# Mutating an antibody Fv against a Burkholderiaceae glutaredoxin family protein

The target, a glutaredoxin family protein from Burkholderiaceae: MKRASGAPFVLYGRAWCHLCEDMRAELEPIAARHGLGVEWIDIDEDPLLEARYNERVPVLMLDGVELCQYRLDVRAVNAALDAREPRGR

The starting antibody Fv: VH: QVQLQETGGGLVQPGASMKLSCKASGFTSLNSPLYWVRQRPGQGLEWVAWIIPVIDKFDYNDKVKGRATITRDTSSNTAYLQMSSLTSEDTAVYYCAREYGPQTYWGQGTTVTVSS VL: DIVLTQTPLTLPVSPGQRATISCRASQSLLKFGKNRLQWYQQKPGQPPKLLVYWASNLASGVPARFSGSGSGTDFTLTIHPVEPEDFATYFCQQSLQLPYTFGGGTKLEIK

Modelled complex:
């Protein structure tokens, strides 16, 4: 389930997760350059999220659409950002 | 309940090979990181092999590189560590460990003794 | 390889006292704002148990009397108050780069 829309990026992960922390750290400068927030969601705090995602973390969403999992796909992120804000060109 | 069980230890002769098994039960997949760690008698812990299956990343301690192979059988939820050219320096308790959910789980260990 | 040096090698304490164990790394363990150092507890005949990850985060189910601190190359595990079940060997471990390495251990002994 998505969080409220205050942060267009949503990153599902776990507290003790090497891949999750690496994706988060790689995403944050990209998000900051575009003035966008990143909402971190710990799936272990919600039984429904844990059941849905389980070992499938990290998962990165932008505006409710899944962009990548496990490793940051910078090309997919940049393409989605370009499509998202054509007026900011 | 998630559990890890190592098997395959025992007495082996120098120069022989061994194949250790790490049976996982209660896990939904083998996609999270898995480690082989050993502990020589009276000594500390030493990482041996490491794999993150979902991104096809793996590596080995330099002391075993070239003579160690980590593999998996997803149908039996079992990971393996195979080592050749064993020496007395390989005598240790071998543990498998796995990051799963918010925890790292460890097996009870299997003892390998390489006779002189 | 990153060398982790633990001090002391043995630490006699009485239950109720504070125990302080140090780990020094041969290079900074800081990556992406996180110090990639863990603390493990090991009792005889048992596998290690994760206590602290990334220098200061308690693993699930670990009592609050355990705490980790430090940054860069110098790290500390503190146990206060020491309970009878805490007498064990403690290892630091780095996950900054392969090969992952462990400290030589500190044996916490009843005084």
């Amino acid at each position: 389930m998505k969080r409220a829309s205050g942060a267009p990026f949503v990153l599902y992960g776990r507290a003790w997760c090497h891949l999750c922390e690496d994706m988060r750290a790689e995403l944050e400068p990209i998000a900051a350059r575009h003035g966008l927030g990143v909402e971190w969601i710990d799936i272990d705090e919600d039984p429904l999220l844990e059941a849905r995602y389980n070992e499938r973390v990290p998962v990165l969403m932008l505006d409710g659409v899944e962009l990548c999992q496990y490793r940051l796909d910078v090309r997919a992120v940049n393409a989605a950002l370009d499509a998202r804000e054509p007026r900011g060109r | 309940q998630v559990q890890l069980q190592e098997t395959g230890g025992g007495l082996v002769q120098p120069g022989a090979s061994m194949k250790l098994s790490c049976k996982a039960s209660g896990f939904t997949s083998l996609n999270s990181p898995l480690y082989w760690v050993r502990q020589r008698p009276g000594q500390g812990l030493e990482w041996v092999a490491w794999i993150i299956p979902v991104i096809d990343k793996f590596d080995y301690n330099d002391k075993v590189k070239g003579r160690a192979t980590i593999t998996r059988d997803t149908s039996s939820n079992t990971a393996y560590l195979q080592m050749s050219s064993l020496t007395s320096e390989d005598t240790a308790v071998y543990y498998c460990a796995r990051e799963y959910g918010p925890q790292t789980y460890w097996g009870q260990g299997t003892t390998v003794t390489v006779s002189s | 390889d990153i060398v982790l040096t633990q001090t002391p090698l043995t630490l006699p304490v009485s239950p109720g006292q504070r125990a302080t164990i140090s780990c020094r790394a041969s290079q900074s363990l800081l990556k992406f704002g996180k110090n990639r150092l863990q603390w493990y507890q090991q009792k005889p005949g048992q596998p290690p148990k994760l206590l602290v990850y990334w220098a200061s985060n308690l693993a699930s189910g670990v009592p609050a009397r355990f705490s980790g601190s430090g940054s860069g190359t110098d790290f500390t595990l503190t146990i206060h108050p020491v309970e009878p079940e805490d007498f064990a060997t403690y290892f630091c471990q780095q996950s900054l780069q392969l090969p992952y390495t462990f400290g030589g251990g500190t044996k916490l002994e009843i005084k």

The site combines a helical face, including His18, Leu19, Glu21, Asp22 and Ala25, with loops carrying Arg14 to Cys17, Glu55, Val57, Tyr70 and Arg71. Antibody residues are marked HC (heavy chain) or LC (light chain) and numbered sequentially along each chain; unmarked residues are the target's.

All structures and binding effects here are computed, and none is measured in a laboratory. Each mutant is compared with the parent sequence, the best design up to that point.

## CDR-L1 and the acidic helix

The first mutation is LC Phe32→Leu, at a ring that rests against Asp22 and Ala25. The mutant is a poorer predicted binder and has no reliable modelled pose. Leucine may be too small to cover this stretch of helix.

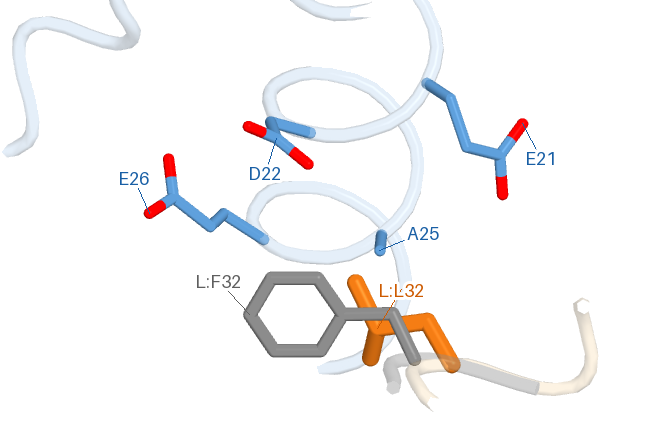
LC Phe32→Leu on the parent's pose near Glu21, Asp22 and Ala25, with the old side chain gray, the new one orange and target residues blue. Throughout, dashed lines are the polar contacts of just the one model drawn; the text counts only contacts that most of the models share.

In LC Lys31→Arg/Arg36→His, the original lysine has no stable contact, while the original arginine forms a salt bridge with Asp22. The pair is predicted to boost binding greatly and becomes the parent sequence. LC Arg31 now bridges to both Glu21 and Asp22, and LC His36 hydrogen-bonds to Glu21. The pose shifts, trading several CDR-H1 hydrogen bonds for ones from HC Asn31 to the backbone of Glu55 and Val57, and bringing HC Pro33 against His18. Engaging both acids probably helps, though neither mutation can claim the credit alone.

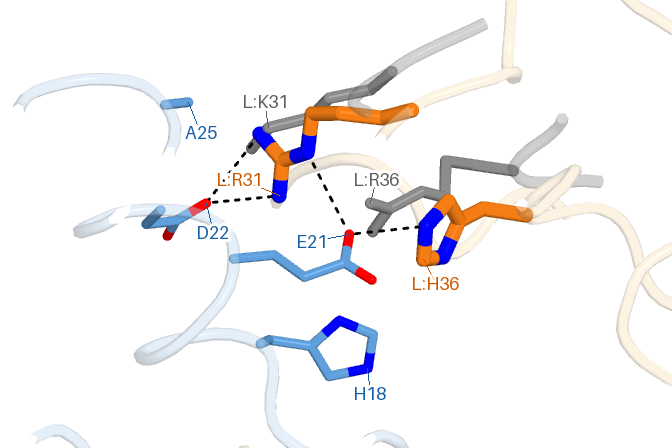
LC Lys31→Arg/Arg36→His near Glu21 and Asp22, with the old binder laid onto the new pose.

## Around Tyr70, His18 and Glu21

HC Val54→Ala/LC Ser95→Gly trims a valine lying against Tyr70 and a serine that grazes His18. Predicted binding falls sharply. Both smaller residues keep those neighbours, but the pose moves, undoing the HC Asn31 hydrogen bonds and the HC Pro33 contact. Less bulk or a looser backbone could be responsible.

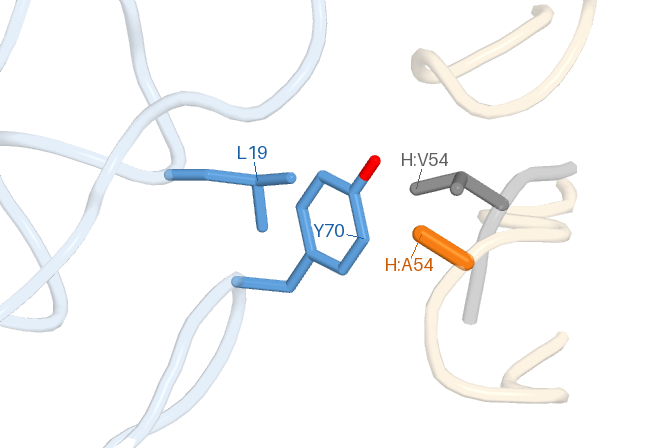
HC Val54→Ala beside Leu19 and Tyr70.

LC Lys34 forms a salt bridge with Glu21 and a hydrogen bond to the Ala15 backbone, while LC Tyr100 hydrogen-bonds to His18. Changing both, as LC Lys34→Phe/Tyr100→Ser, gives a far poorer predicted binder with no dependable pose. Phenylalanine cannot replace lysine's polar bonds, and serine may not reach His18.

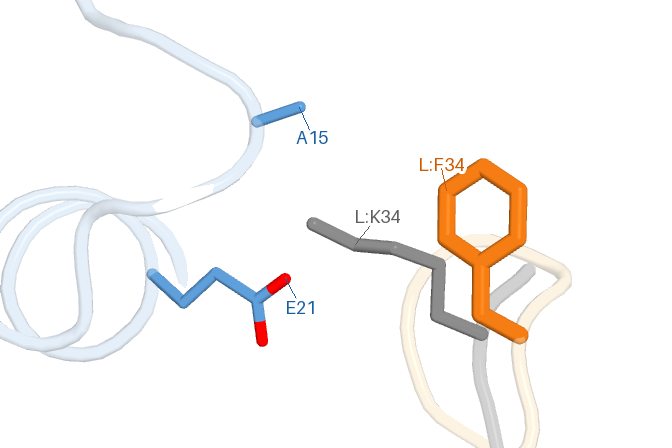
LC Lys34→Phe on the parent's pose, near Ala15 and Glu21.

HC Leu30→Asn/LC His36→Tyr alters a faint contact with Glu55 and a hydrogen bond to Glu21. This combination is predicted to diminish binding greatly. The asparagine still only brushes Glu55, and the tyrosine leans on Glu21 without bonding to it. The missing hydrogen bond is a plausible cause.

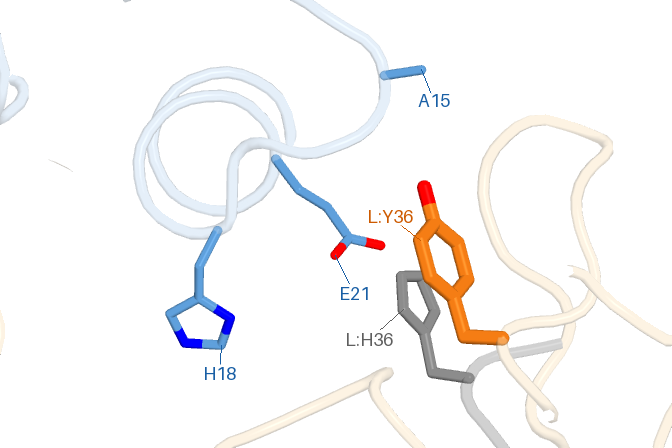
LC His36→Tyr among Ala15, His18 and Glu21.

LC His36→Ala changes that Glu21 partner by itself. The result is a far poorer predicted binder. Alanine makes no lasting contact, which suggests that the histidine's hydrogen bond matters in this pose.

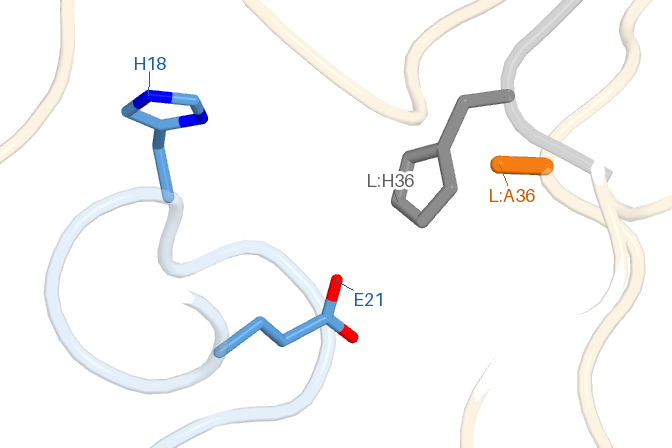
LC His36→Ala near His18 and Glu21.

## The heavy chain along Trp16 and Glu55

HC Ser29→Lys replaces a residue whose backbone hydrogen-bonds to Glu55. Predicted binding is essentially unchanged, and the parent stays. The lysine lies against Glu55 without a salt bridge, and HC Ile55 loses touch with Leu19. A nearby opposite charge apparently does not guarantee a gain.

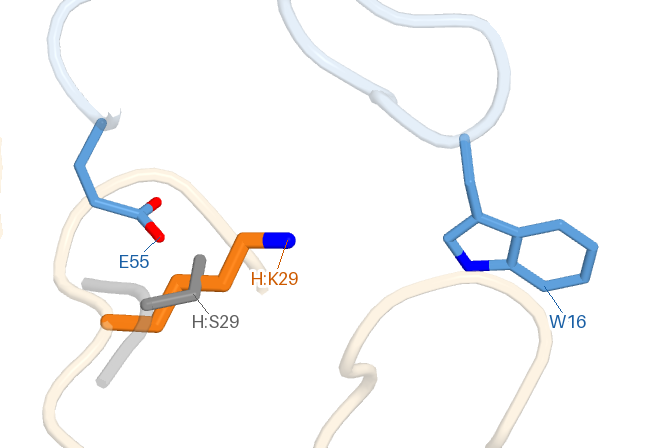
HC Ser29→Lys near Trp16 and Glu55.

HC Ser32→Leu/Gly101→Lys enlarges a serine with no consistent contact and a glycine that skims Trp16. This mutant is a better predicted binder and takes over as parent. The leucine settles against Cys17, while the lysine still only skims Trp16. HC Glu99 gains packing and a hydrogen bond with Trp16, and HC Thr28 bonds to Glu55. Added nonpolar contact and better-seated loops may both contribute.

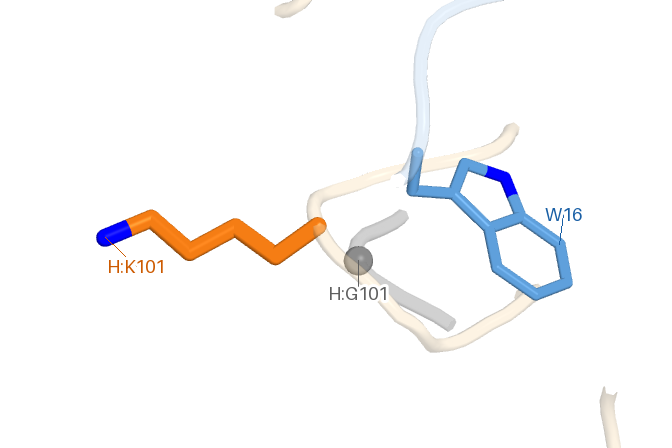
HC Gly101→Lys beside Trp16.

HC Pro33→Val swaps out the ring that sits against His18. The mutation is predicted to diminish binding. Valine makes no stable contact, although HC Ser29 now touches Glu55. Proline's rigidity may help hold CDR-H1 in a suitable shape.

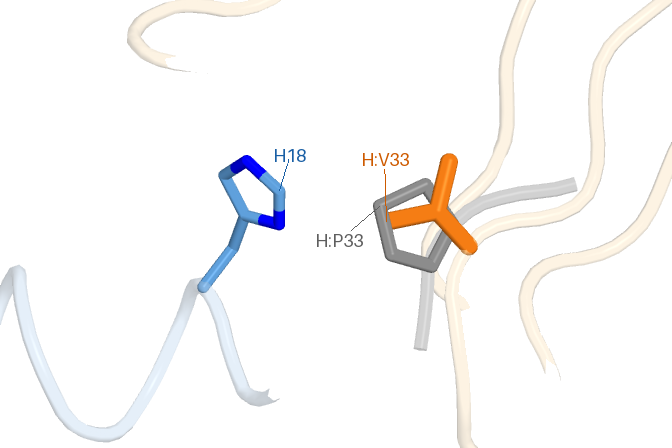
HC Pro33→Val beside His18.

HC Gln103→Thr changes a CDR-H3 residue with no regular partner on the target. The mutant is neither a better nor a poorer predicted binder, and is not kept. Threonine just grazes Trp16, so this position seems peripheral.

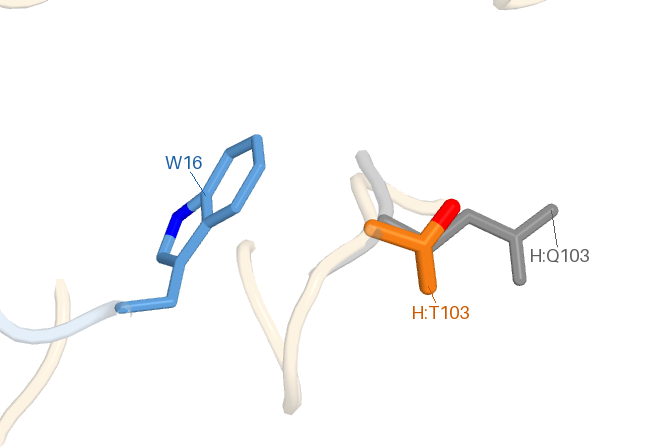
HC Gln103→Thr near Trp16.

HC Lys101→Arg keeps the charge of a residue in slight contact with Trp16. Predicted binding stays level, so the lysine remains. Arginine packs against Trp16 and Arg14 and forms a salt bridge with Glu55, but it brings its charge close to that of Arg14, and HC Thr28 loses its bond to Glu55. These effects may cancel.

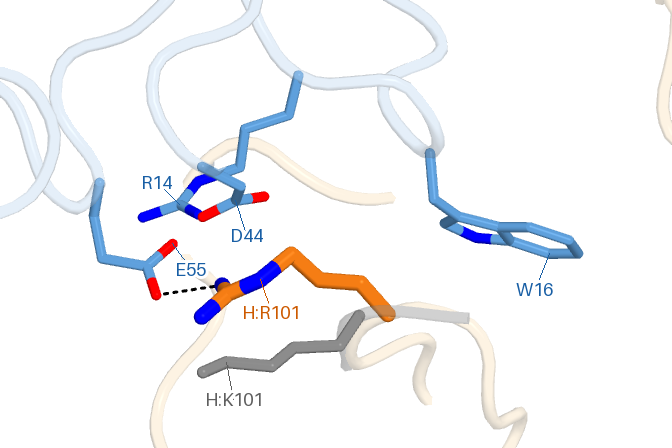
HC Lys101→Arg among Arg14, Trp16, Asp44 and Glu55.

## Both chains around Trp16 and His18

LC Tyr100→Arg replaces the CDR-L3 hydrogen-bonding partner of His18. It is predicted to boost binding and is carried forward. Arginine keeps the bond, while LC Ser95 takes up contact with Trp16 and LC Tyr53 gives it up. So small a rearrangement does not clearly explain the gain.

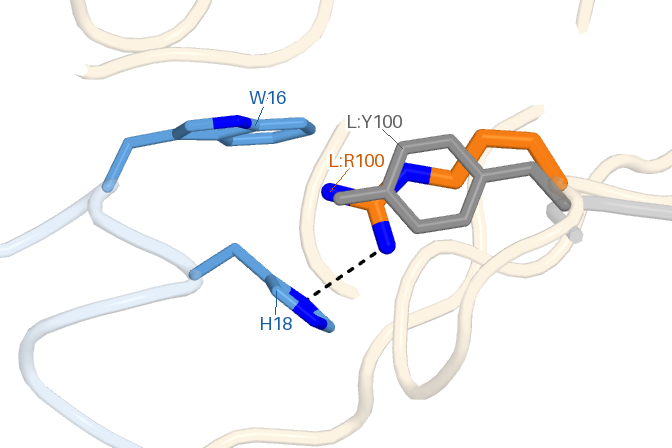
LC Tyr100→Arg near Trp16 and His18.

HC Leu30→Pro falls at a residue whose backbone now hydrogen-bonds to Glu55. Predicted binding holds steady, and the parent is retained. Proline, which has no backbone NH, packs against Glu55 instead, so that bond appears replaceable.

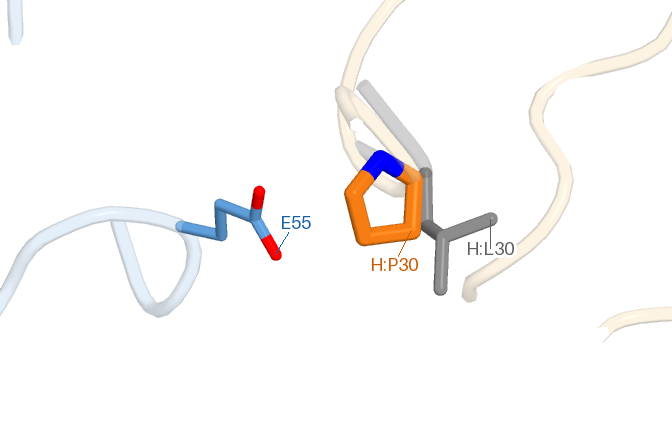
HC Leu30→Pro beside Glu55.

HC Glu99→Gln neutralizes a side chain that both packs against Trp16 and hydrogen-bonds to it. The mutant is a far poorer predicted binder. Glutamine hardly reaches Trp16, and although neighbouring HC residues close in on the ring, LC Gln38 leaves it and HC Leu30 loses its bond to Glu55. A carboxylate is probably the better acceptor for the indole NH, despite the similar shape.

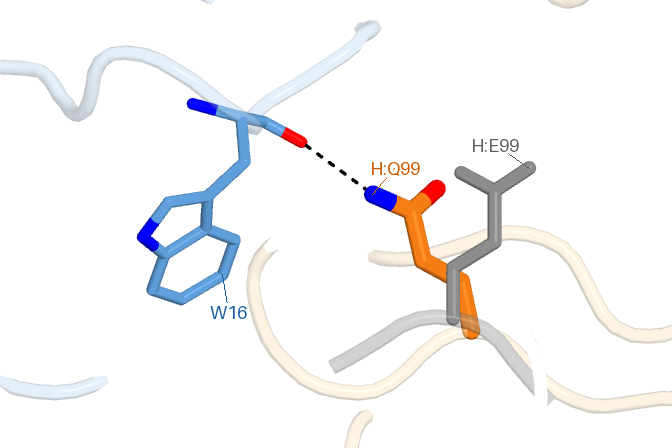
HC Glu99→Gln beside Trp16.

## From Ala15 across to Tyr70

LC Lys34→Gln takes the charge from the residue linking Glu21 and the Ala15 backbone. This is predicted to diminish binding. Glutamine holds neither partner, suggesting that the position needs lysine's reach and positive charge.

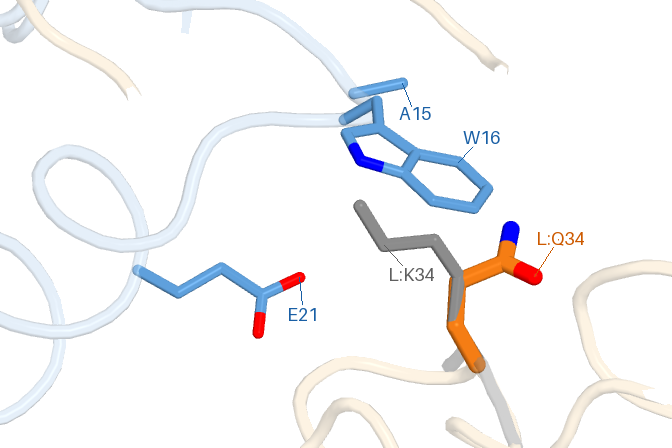
LC Lys34→Gln near Ala15, Trp16 and Glu21.

HC Pro33→Val/LC Leu96→Tyr changes two neighbours of His18, the proline packed against it and the leucine at its fringe. Together they make a far poorer predicted binder. Valine does touch His18 here, while tyrosine finds no lasting contact. Since the valine is unfavourable with or without that contact, proline's shape may matter more than simple proximity, and the tyrosine may add its own cost.

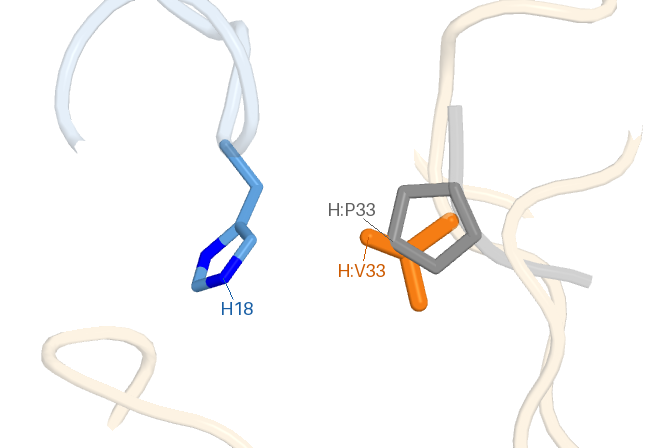
HC Pro33→Val next to His18.

HC Val54→Ile/LC Lys34→Gly alters the valine against Tyr70 and the lysine bonded to Ala15 and Glu21. Predicted binding drops steeply. Isoleucine keeps the Tyr70 contact, but glycine holds nothing, and heavy-chain contacts with Glu55 and Leu19 fall away despite LC Tyr53 returning to Trp16. Losing the lysine probably explains part of this, given the glutamine mutant.

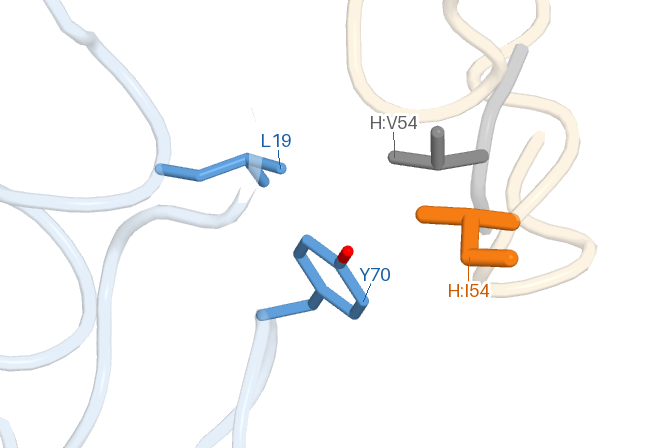
HC Val54→Ile beside Leu19 and Tyr70.

LC Trp54→Tyr shrinks the CDR-L2 ring covering Ala15 and Trp16. The mutant is a poorer predicted binder. Tyrosine still meets Trp16 and adds a hydrogen bond to the Ala15 backbone, but that apparently cannot make up for tryptophan's broader surface.

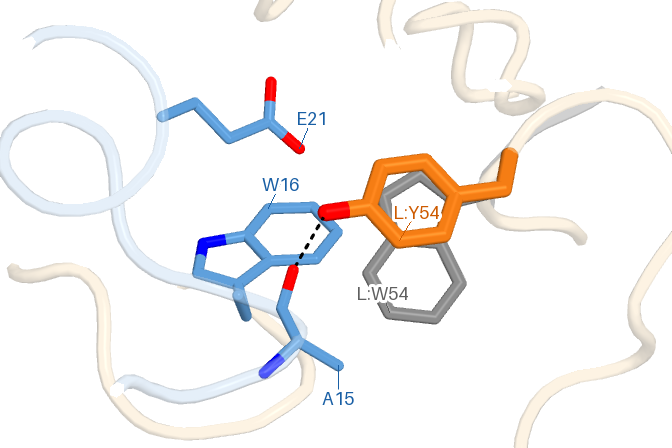
LC Trp54→Tyr near Ala15, Trp16 and Glu21.

## The whole interface

The best design carries HC Ser32→Leu/Gly101→Lys and LC Lys31→Arg/Arg36→His/Tyr100→Arg. It is a far better predicted binder than the starting Fv, with a confidently modelled interface.

Its sequence: VH: QVQLQETGGGLVQPGASMKLSCKASGFTSLNLPLYWVRQRPGQGLEWVAWIIPVIDKFDYNDKVKGRATITRDTSSNTAYLQMSSLTSEDTAVYYCAREYKPQTYWGQGTTVTVSS VL: DIVLTQTPLTLPVSPGQRATISCRASQSLLRFGKNHLQWYQQKPGQPPKLLVYWASNLASGVPARFSGSGSGTDFTLTIHPVEPEDFATYFCQQSLQLPRTFGGGTKLEIK

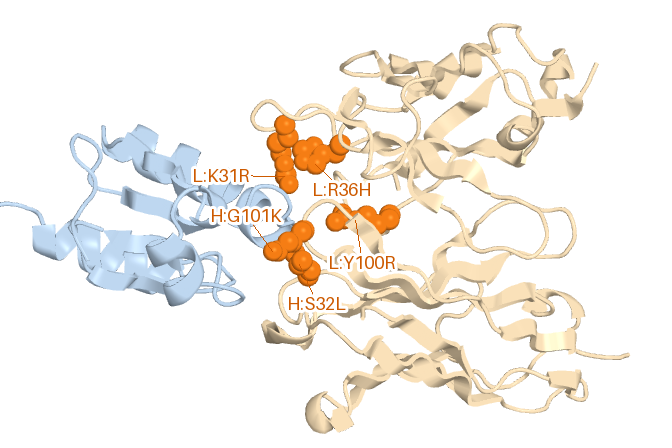
The final complex, with the target pale blue, the binder pale orange and side chains that differ from the start shown as orange spheres.

At the acidic helix, the predictions favor positive charges and hydrogen-bond donors: LC Arg31 at Asp22, and LC Lys34 and LC His36 at Glu21, with the aromatic LC Phe32 alongside. Trp16 suits the carboxylate of HC Glu99 and the broad ring of LC Trp54. His18 is best served by the rigid HC Pro33 and a long donor, LC Arg100.

The favored design also places HC Leu32 on Cys17 and aliphatic CDR-H2 residues against Leu19 and Tyr70, while HC Asn31 holds the backbone of Glu55 and Val57. Their separate contributions are untested.

The predictions argue against neutralizing LC Lys34 or HC Glu99, shrinking LC Phe32 or LC Trp54, and giving up LC His36 or HC Pro33. HC positions 29, 30, 101 and 103 each tolerate a single substitution, but even a new salt bridge to Glu55 brings no predicted gain when it puts positive charge beside Arg14.